Mutating a minibinder against a cyclic nucleotide-binding domain protein

The surface this binder covers is largely helical, with exposed leucines, isoleucines and valines running between charged side chains. It belongs to a cyclic nucleotide-binding domain-containing protein from Alphaproteobacteria. The binder has 72 residues and three helices.

The target sequence: MPIDKLVAPLLRAPLFAGLKPLQIIEIARQAERHRFRPGEIITRAGEPAHGAFLVAAGMADRLAEPGTSDMPDVVQPGSLIGELAMLVEHRYGSTVIARERVLCLKILRSTLLAQMQDDISLAHHFHRHIAERLSQVASELRRIDDALAACGAPLSPPGIEAPATEPAQPA

The starting binder: MKIIKILIELLLILNKIENVLKKVRKRIEFIEKNGGNSKKDIKELAKFVKENLSSETKSKFYKYFKEFKKFE

This is the structural model for those sequences.
């Protein structure tokens, strides 16, 4: 698949949305192309992760984790499997199996980290994305605390005060 | 290089919290689907939240968030 046809799948991933065209092209150029037949395993829970898989085409199924009540998820084009593995060493948290013929771009952690060292604007892009996720997480934590308190099951006071009215984290 | 190191530490904590939040949302959806806000369901949800979003976990999250914002 030509590199220009890989740009649109990459941009559908929220992490990469808004990257400059040259940054997307470089990520696509260095990504490994992986094809999976129906029933083939894309990631196996517990295996060492060296990168994330971006689904460029086809559908996959994310199996429920053993010992949890989680339901399986459908993994669609634009989805990142193992997003954390692009930036940190860890193990895949779930088994993902191709439902049909699937094309993935495997984005290696070593390659992406090198790209961020060579292109600081890419690092700033991921910094902004993470900052947005942090704000969303902080808001959700507060909503959960408030909802449980309203239902008569308040949680213990937090160890540090979450921002109640503004993002006034100690900064 | 420093911004990358802080990003990595923060992503580890963020991933842990987001996974817990995803499970919390699914449990809330399950409770709502079964027409229930029974006292038992709410207690079990609160226990899960307390065990997985402890004050220690939240404190660590905000510590790295503070360090992360210093590079802005």
């Amino acid at each position: 698949m030509p590199i220009d046809k890989l740009v649109a799948p990459l941009l559908r991933a929220p992490l990469f949305a808004g990257l400059k065209p040259l940054q997307i092209i470089e990520i696509a150029r260095q990504a490994e192309r992986h094809r999976f037949r129906p029933g083939e395993i894309i990631t196996r829970a517990g295996e060492p992760a060296h990168g994330a898989f971006l689904v460029a085409a086809g559908m996959a199924d994310r199996l429920a984790e053993p010992g949890t009540s989680d339901m399986p998820d459908v993994v669609q084009p634009g989805s990142l499997i193992g997003e954390l593995a692009m930036l940190v060493e860890h193990r895949y948290g779930s088994t993902v199996i191709a439902r049909e013929r699937v094309l993935c771009l495997k984005i290696l952690r070593s390659t992406l980290l090198a790209q961020m060292q060579d292109d600081i604007s890419l690092a700033h892009h991921f910094h902004r994305h993470i900052a947005e996720r942090l704000s969303q997480v902080a808001s959700e934590l507060r909503r959960i605390d408030d909802a449980l308190a309203a239902c008569g099951a308040p949680l213990s006071p937090p160890g540090i005060e979450a921002p109640a009215t503004e993002p006034a984290q100690p900064a | 290089m420093k911004i990358i190191k802080i990003l990595i530490e923060l992503l580890l904590i963020l991933n842990k919290i987001e996974n817990v939040l995803k499970k919390v949302r699914k449990r809330i959806e399950f409770i709502e689907k079964n027409g229930g806000n029974s006292k038992k369901d709410i207690k079990e949800l609160a226990k899960f939240v307390k065990e997985n979003l402890s004050s220690e976990t939240k404190s660590k999250f905000y510590k790295y968030f503070k360090e992360f914002k210093k590079f802005e």

Every structure and every change in binding here comes from a computer model, and none has been observed in an experiment.

At the outset, the binder's first helix lies across the target's Leu84, Leu87 and Val88 and along the target helix that carries Ile130, Leu134 and Val137. The second helix meets that same target helix farther along, around Leu148, and the third runs back toward the target's His127. Each variant is made from the best design so far, the incumbent, and compared with it. Mutations are always in the binder.

1. Asn15→Arg in the first helix and Phe65→Arg in the third leave predicted binding about the same. Asn15 rests against the target's Leu84, whereas its replacement finds no steady partner. Arg65 keeps the phenylalanine's contact with the target's Leu134 and adds a hydrogen bond to neighboring Ser135. The two effects may cancel, or both may be small. The starting design remains the incumbent.

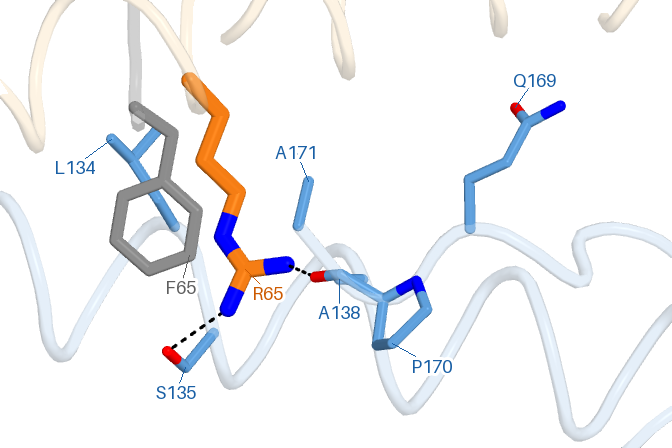
Phe65→Arg near the target's Leu134, Ser135 and Ala138, with the old side chain in gray, the new one in orange and target residues in blue. The close-ups each come from a single predicted structure, whose polar contacts are dashed; the discussion ignores those that don't recur across predictions.

2. Tyr62→Gln and Lys69→Glu, both in the third helix, give a predicted loss and are dropped. Tyr62 lies against Ala162 and Pro163 in the target's tail, and glutamine holds on to neither. Position 69 has no steady contact before or after. Losing the ring is a plausible cause, but those tail contacts also vanish in variant 1 at no net cost, so the charge reversal may contribute.

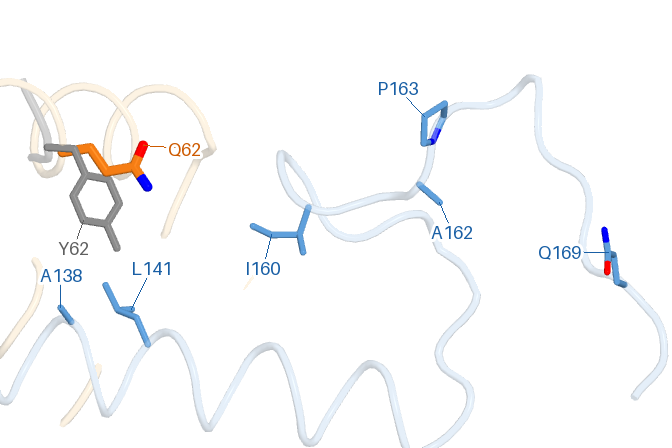
Tyr62→Gln, with the target's Ala138, Leu141, Ala162 and Pro163.

3. With Ile3→Ser, Lys22→Tyr and Arg27→Asp, all in the first helix, predicted binding hardly moves. Serine gives up a glancing contact with the target's His127, tyrosine loses the salt bridge to the target's Asp73, and position 27 has no partner either way. The binder's Ile28 and Ile31 pick up packing around the target's Ala147, which may compensate. The incumbent stays.

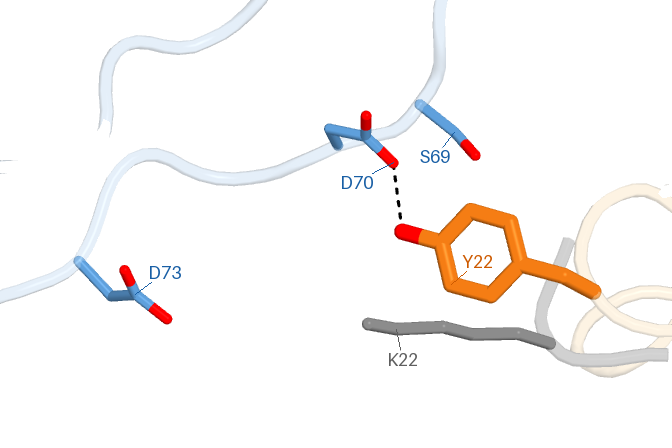
Lys22→Tyr beside the target's Ser69, Asp70 and Asp73.

4. Ile8→Met in the first helix and Phe68→Tyr in the third make no appreciable difference to predicted binding. Methionine covers the target's Val88 as isoleucine does. Tyrosine keeps the ring against the target's His127, Ala131 and Leu134 and adds a hydrogen bond to His127, while the binder's Glu72 lets go of that histidine. Both swaps preserve the nonpolar packing, and neither is kept.

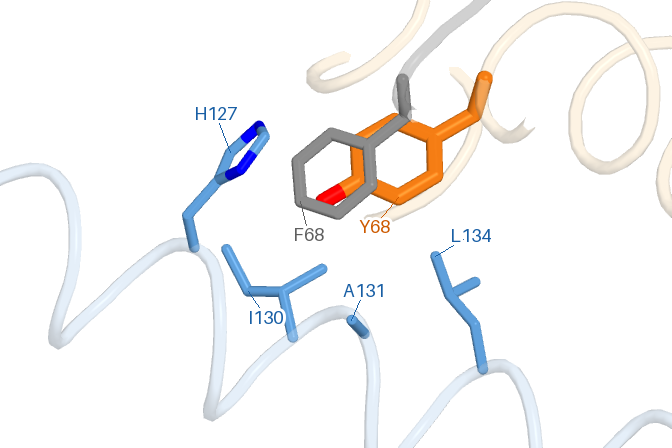
Phe68→Tyr among the target's His127, Ile130, Ala131 and Leu134.

5. Leu11→Arg and Leu12→Met in the first helix, with Phe65→His in the third, come out level with the incumbent in predicted binding. The binder shifts, and position 11 trades the target's Leu87 and Ile130 for Leu84 and Val88, perhaps using arginine's long carbon stem. Met12 loses hold of the target's Val88. His65 stays on the target's Leu134 and hydrogen-bonds to Ser135. The interface seems able to rearrange around these mutations, which are not retained.

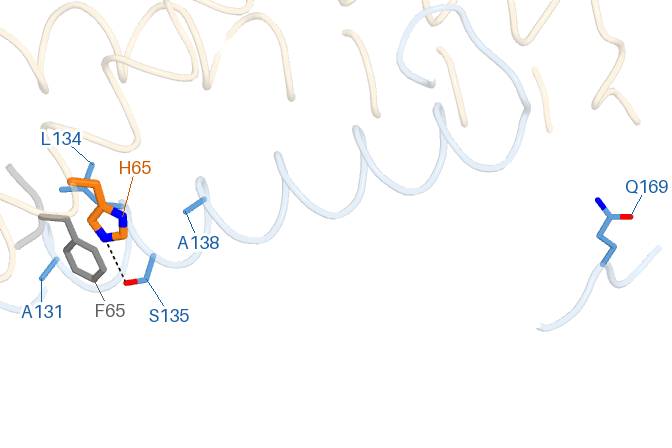
Phe65→His, with the target's Ala131, Leu134, Ser135 and Ala138.

6. Ile8→Arg, alone in the first helix, brings a predicted gain. Arginine still packs against the target's Val88, and it also hydrogen-bonds to the backbone of Glu89. The likely advantage is that its stem does the isoleucine's job while its tip makes a bond that neither isoleucine nor methionine can. Elsewhere, the binder's Leu12, Lys58 and Phe65 gain contacts with the target's His90, Leu141 and Ser135, respectively. This becomes the incumbent.

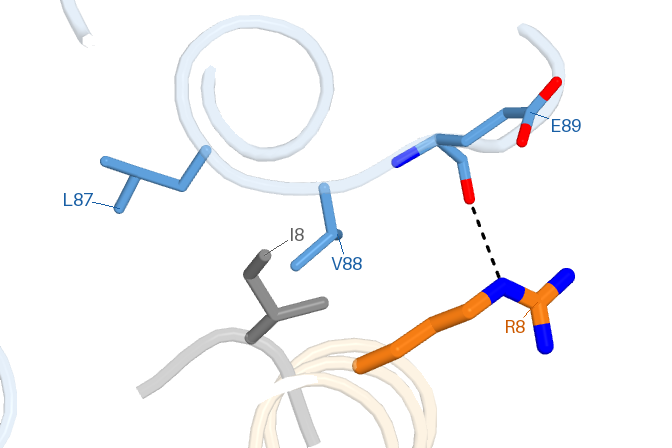
Ile8→Arg next to the target's Leu87, Val88 and Glu89.

7. The variant with Glu18→Phe and Lys23→Arg, both in the first helix, is predicted to bind more weakly. Glu18 forms a salt bridge with the target's Arg133 and packs on Val137; phenylalanine does neither. The binder shifts, and its Leu14 also loses the target's Arg133. Position 23 has no steady contact in either form, so the missing acid is the likelier cause. Both mutations are discarded.

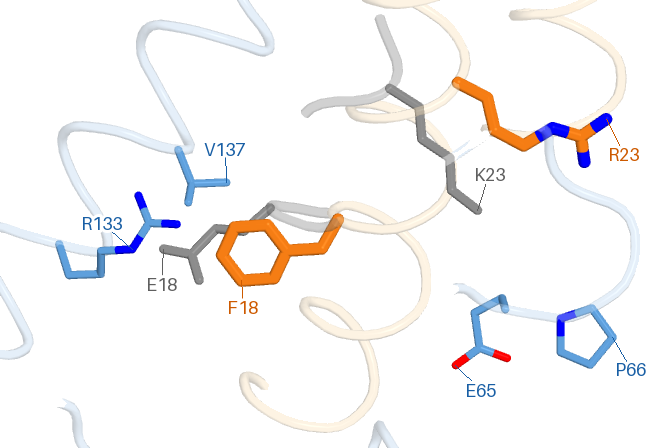
Glu18→Phe and Lys23→Arg, with the target's Glu65, Pro66, Arg133 and Val137.

8. Phe68→Tyr, now by itself in the third helix, produces no clear change in predicted binding. Either ring lies against the target's His127, Ile130, Ala131 and Leu134, and this time the hydroxyl makes no hydrogen bond. Some packing slips elsewhere, including the binder's Leu11 on the target's Ile130. The ring appears to do the work here, and phenylalanine stays.

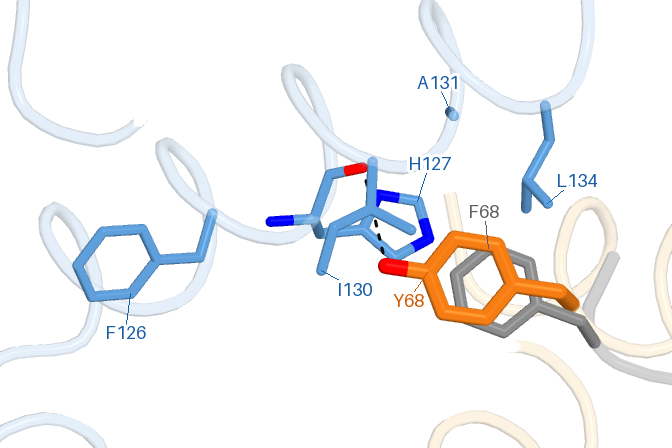
Phe68→Tyr, with the target's Phe126, His127, Ile130, Ala131 and Leu134.

9. Leu45→Phe in the second helix results in a predicted loss. Leucine only grazes the target's Leu148, while phenylalanine packs against it. But the binder shifts, its Ile17 leaves the target's Leu141, and its Lys58 loses a hydrogen bond to the target's Ser156. The larger ring may win its local contact by displacing the rest of the binder. Leucine is retained.

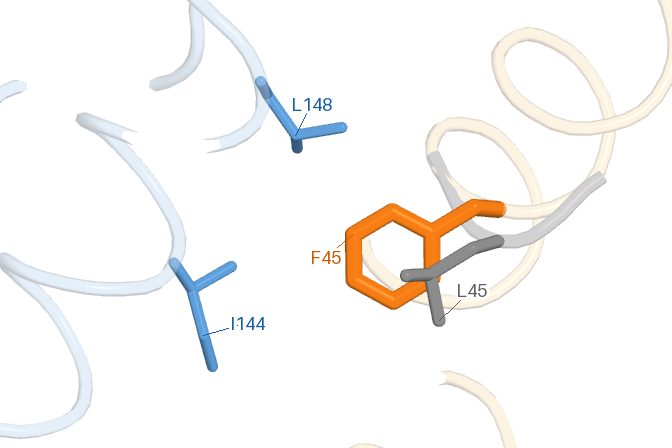
Phe replacing Leu45 near the target's Ile144 and Leu148.

10. After Asn15→Gln in the first helix, predicted binding is essentially unchanged. The longer amide rests on the target's Leu84 just as the shorter one does, and a few contacts loosen elsewhere, among them the binder's Lys58 with the target's Leu141. Together with variant 1, this suggests a tolerant position. The incumbent keeps its asparagine.

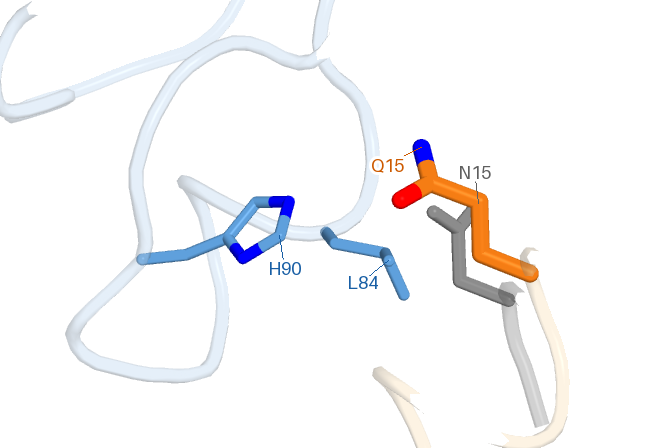
Asn15→Gln beside the target's Leu84 and His90.

11. Leu53→Tyr, in the loop before the third helix, and Lys58→Pro, within that helix, weaken predicted binding. Tyrosine turns a slight touch on the target's Leu141 into real packing. Proline, however, forfeits everything Lys58 does: packing on the target's Leu141, a salt bridge to Asp145 and a hydrogen bond to Ser156. The binder also shifts. Proline, which tends to disrupt helices, is the stronger suspect, though it is not tested alone. Neither mutation goes forward.

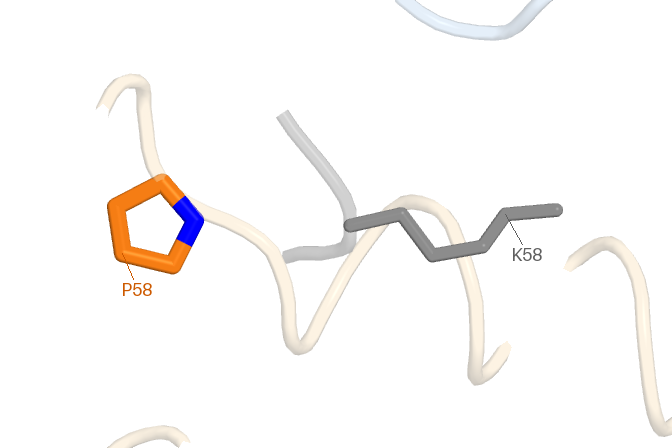
Lys58→Pro, with the old binder laid onto the new pose and no target residue close enough to be drawn.

12. Ala46→Gly in the second helix, paired with Phe68→Tyr in the third, is neutral for predicted binding. Without its methyl group, position 46 only brushes the target's Leu148. Tyr68 keeps the target's His127, Ala131 and Leu134 but loses Ile130 as the binder shifts. The alanine's small contact seems dispensable, but removing it offers nothing, and the incumbent stands.

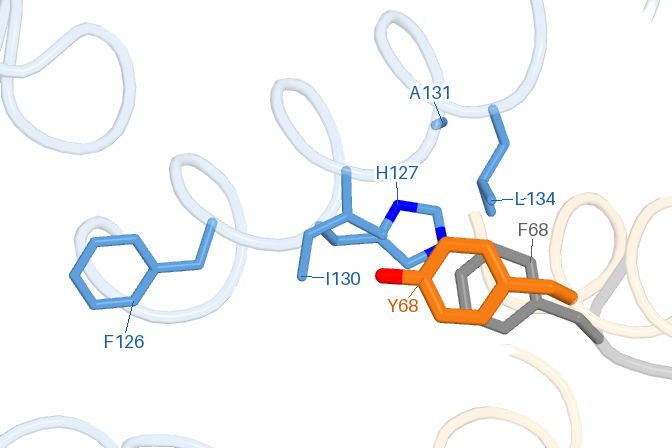
Phe68→Tyr, with the target's His127, Ile130, Ala131 and Leu134 around it.

13. Leu14→Pro, in the middle of the first helix, is predicted to bind more weakly. Leucine spans the target's Arg133, Leu134 and Val137, whereas proline reaches only Leu134. Proline also lacks the backbone hydrogen that a helix needs for its hydrogen bonding, so lost packing and a strained helix probably both contribute. Leu14 stays.

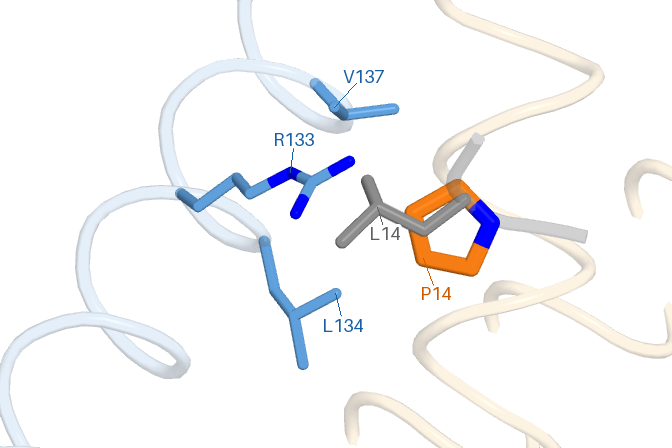
Leu14→Pro facing the target's Arg133, Leu134 and Val137.

14. Arg8→Val in the first helix and Tyr62→Leu in the third lead to a predicted loss. Valine still touches the target's Val88 but cannot bond to the Glu89 backbone. Leucine loses the tyrosine's contacts with the target's Ala138, Glu161 and Ala162. The first mutation removes the favorable arginine of variant 6 and the second echoes variant 2, so either could be responsible. Both are dropped.

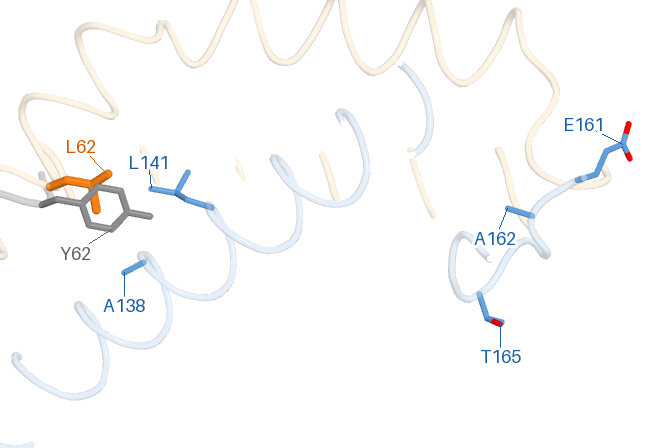
Tyr62→Leu, with the target's Ala138, Leu141, Glu161 and Ala162.

15. Lys69→Arg in the third helix leaves predicted binding where it is. Lysine skims Thr165 in the target's tail, and arginine skims Pro167 and Ala168 instead. The charge is conserved and neither side chain takes a firm hold, which probably explains the indifference. The incumbent is unchanged.

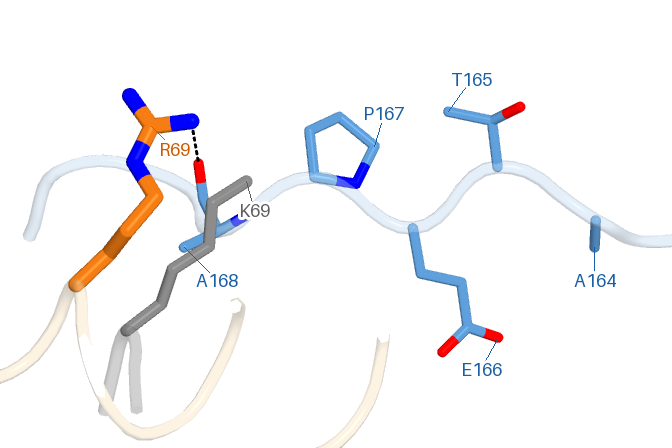
Lys69→Arg near the target's Thr165, Pro167 and Ala168.

16. Ile28→Glu in the first helix and Phe65→Met in the third yield a predicted gain. Ile28 has no steady partner in the incumbent, while glutamate forms a salt bridge with the target's Arg143. Methionine keeps the target's Leu134 but gives up the ring's contacts with Ser135, Ala138 and Thr165. The new charge pair is the more obvious explanation, although the mutations are not tested separately. Both enter the new incumbent.

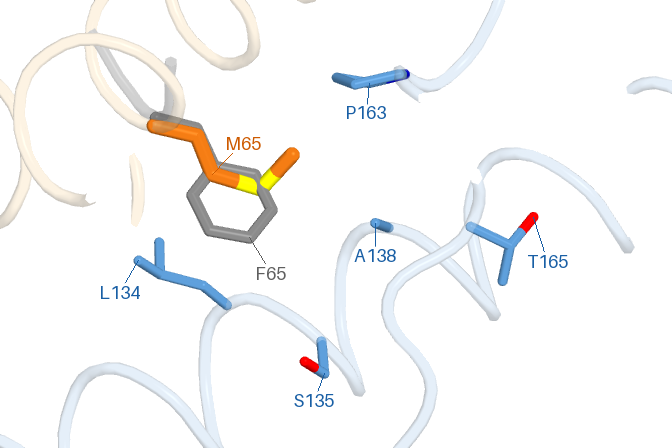
Phe65→Met, with the target's Leu134, Ser135, Ala138 and Thr165.

17. With Leu10→Val and Leu12→Ile in the first helix and Glu72→Asn at the binder's C-terminus, the design is predicted to bind more tightly. Val10 stays on the target's Leu134, position 12 moves from the target's His90 to Val88, and position 72 still only grazes the target's His127. The binder shifts, bringing its Met1 onto the target's Gln117 and Ile120 and its Ile3 onto Ala123, while its Leu11 and Ile17 shed some packing. This reseating may explain the gain, but no single mutation can be credited. All three are carried forward.

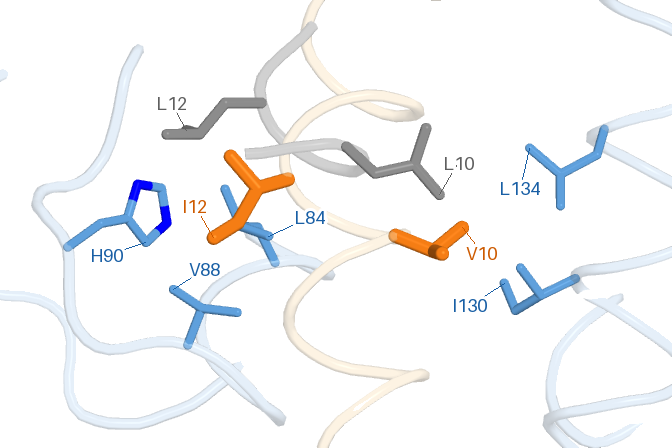
Leu12→Ile and Leu10→Val, with the target's Leu84, Val88, His90, Ile130 and Leu134.

18. Glu18→Pro and Arg27→Leu in the first helix, with Glu51→Asp in the second, cause a large predicted loss. Proline abolishes the salt bridge to the target's Arg133 and scarcely reaches Val137. Positions 27 and 51 have no steady contacts before or after. The binder's Met1 and Ile3 also lose packing on the target's Gln117, Ala123 and His124. Removing the acid while distorting the helix could explain why this fares worse than variant 7. The incumbent stays.

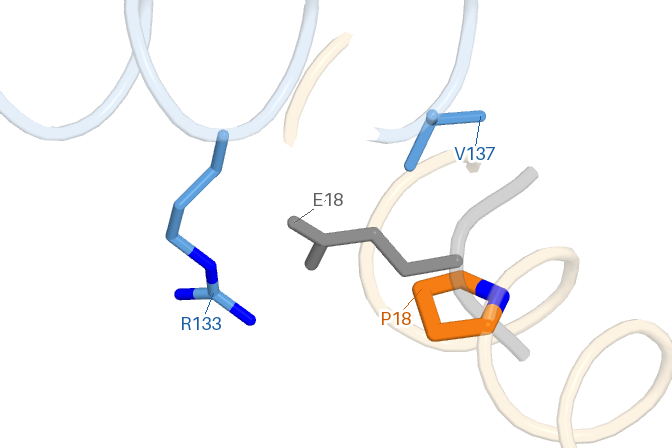
Glu18→Pro opposite the target's Arg133 and Val137.

The best design is therefore variant 17, which carries Ile8→Arg, Leu10→Val, Leu12→Ile, Ile28→Glu, Phe65→Met and Glu72→Asn. It is predicted to bind far more tightly than the starting design, and its interface is modelled with confidence.

Its sequence: MKIIKILREVLIILNKIENVLKKVRKREEFIEKNGGNSKKDIKELAKFVKENLSSETKSKFYKYMKEFKKFN

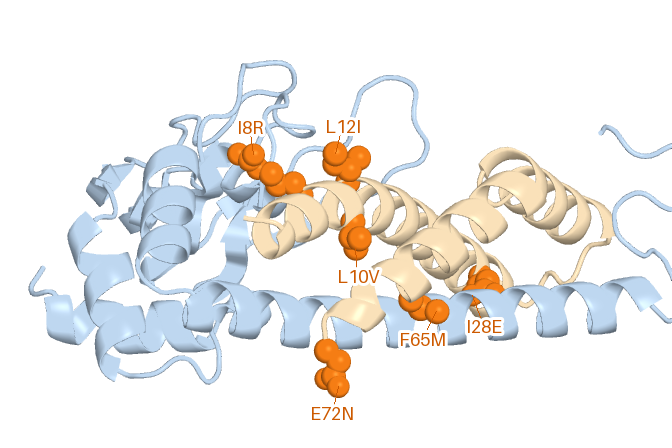
The whole final complex, with the target in pale blue, the binder in pale orange and the side chains that differ from the start as orange spheres.

So what does this target want? The predictions favor nonpolar cover along its helix from His127 to Leu148. In the final model, the binder's Leu7, Leu14, Leu21, Val49, Phe61 and Phe68 supply much of it, although only positions 14 and 68 among these are varied. Position 68 takes either phenylalanine or tyrosine. The binder's Leu11 and Ile12 cover the target's patch at Leu84, Leu87 and Val88, where the favored addition is an arginine at binder position 8, able both to pack and to reach the target's backbone. That is the only gain traced to a single mutation.

Along this nonpolar strip, the predictions favor complementary charges: binder acids at 18 and 28 facing the target's Arg133 and Arg143, and a lysine at 58 facing the target's Asp145. Support for each comes from variants with several mutations. The binder's Arg25 also pairs with the target's Glu140, but is untested. Binder positions 15 and 65 appear tolerant, while Tyr62 is safer kept, since both variants replacing it show predicted losses.

The things to avoid are proline in the contacting helices, loss of the acid at 18, and extra bulk at 45, where a closer local contact comes with weaker predicted binding overall.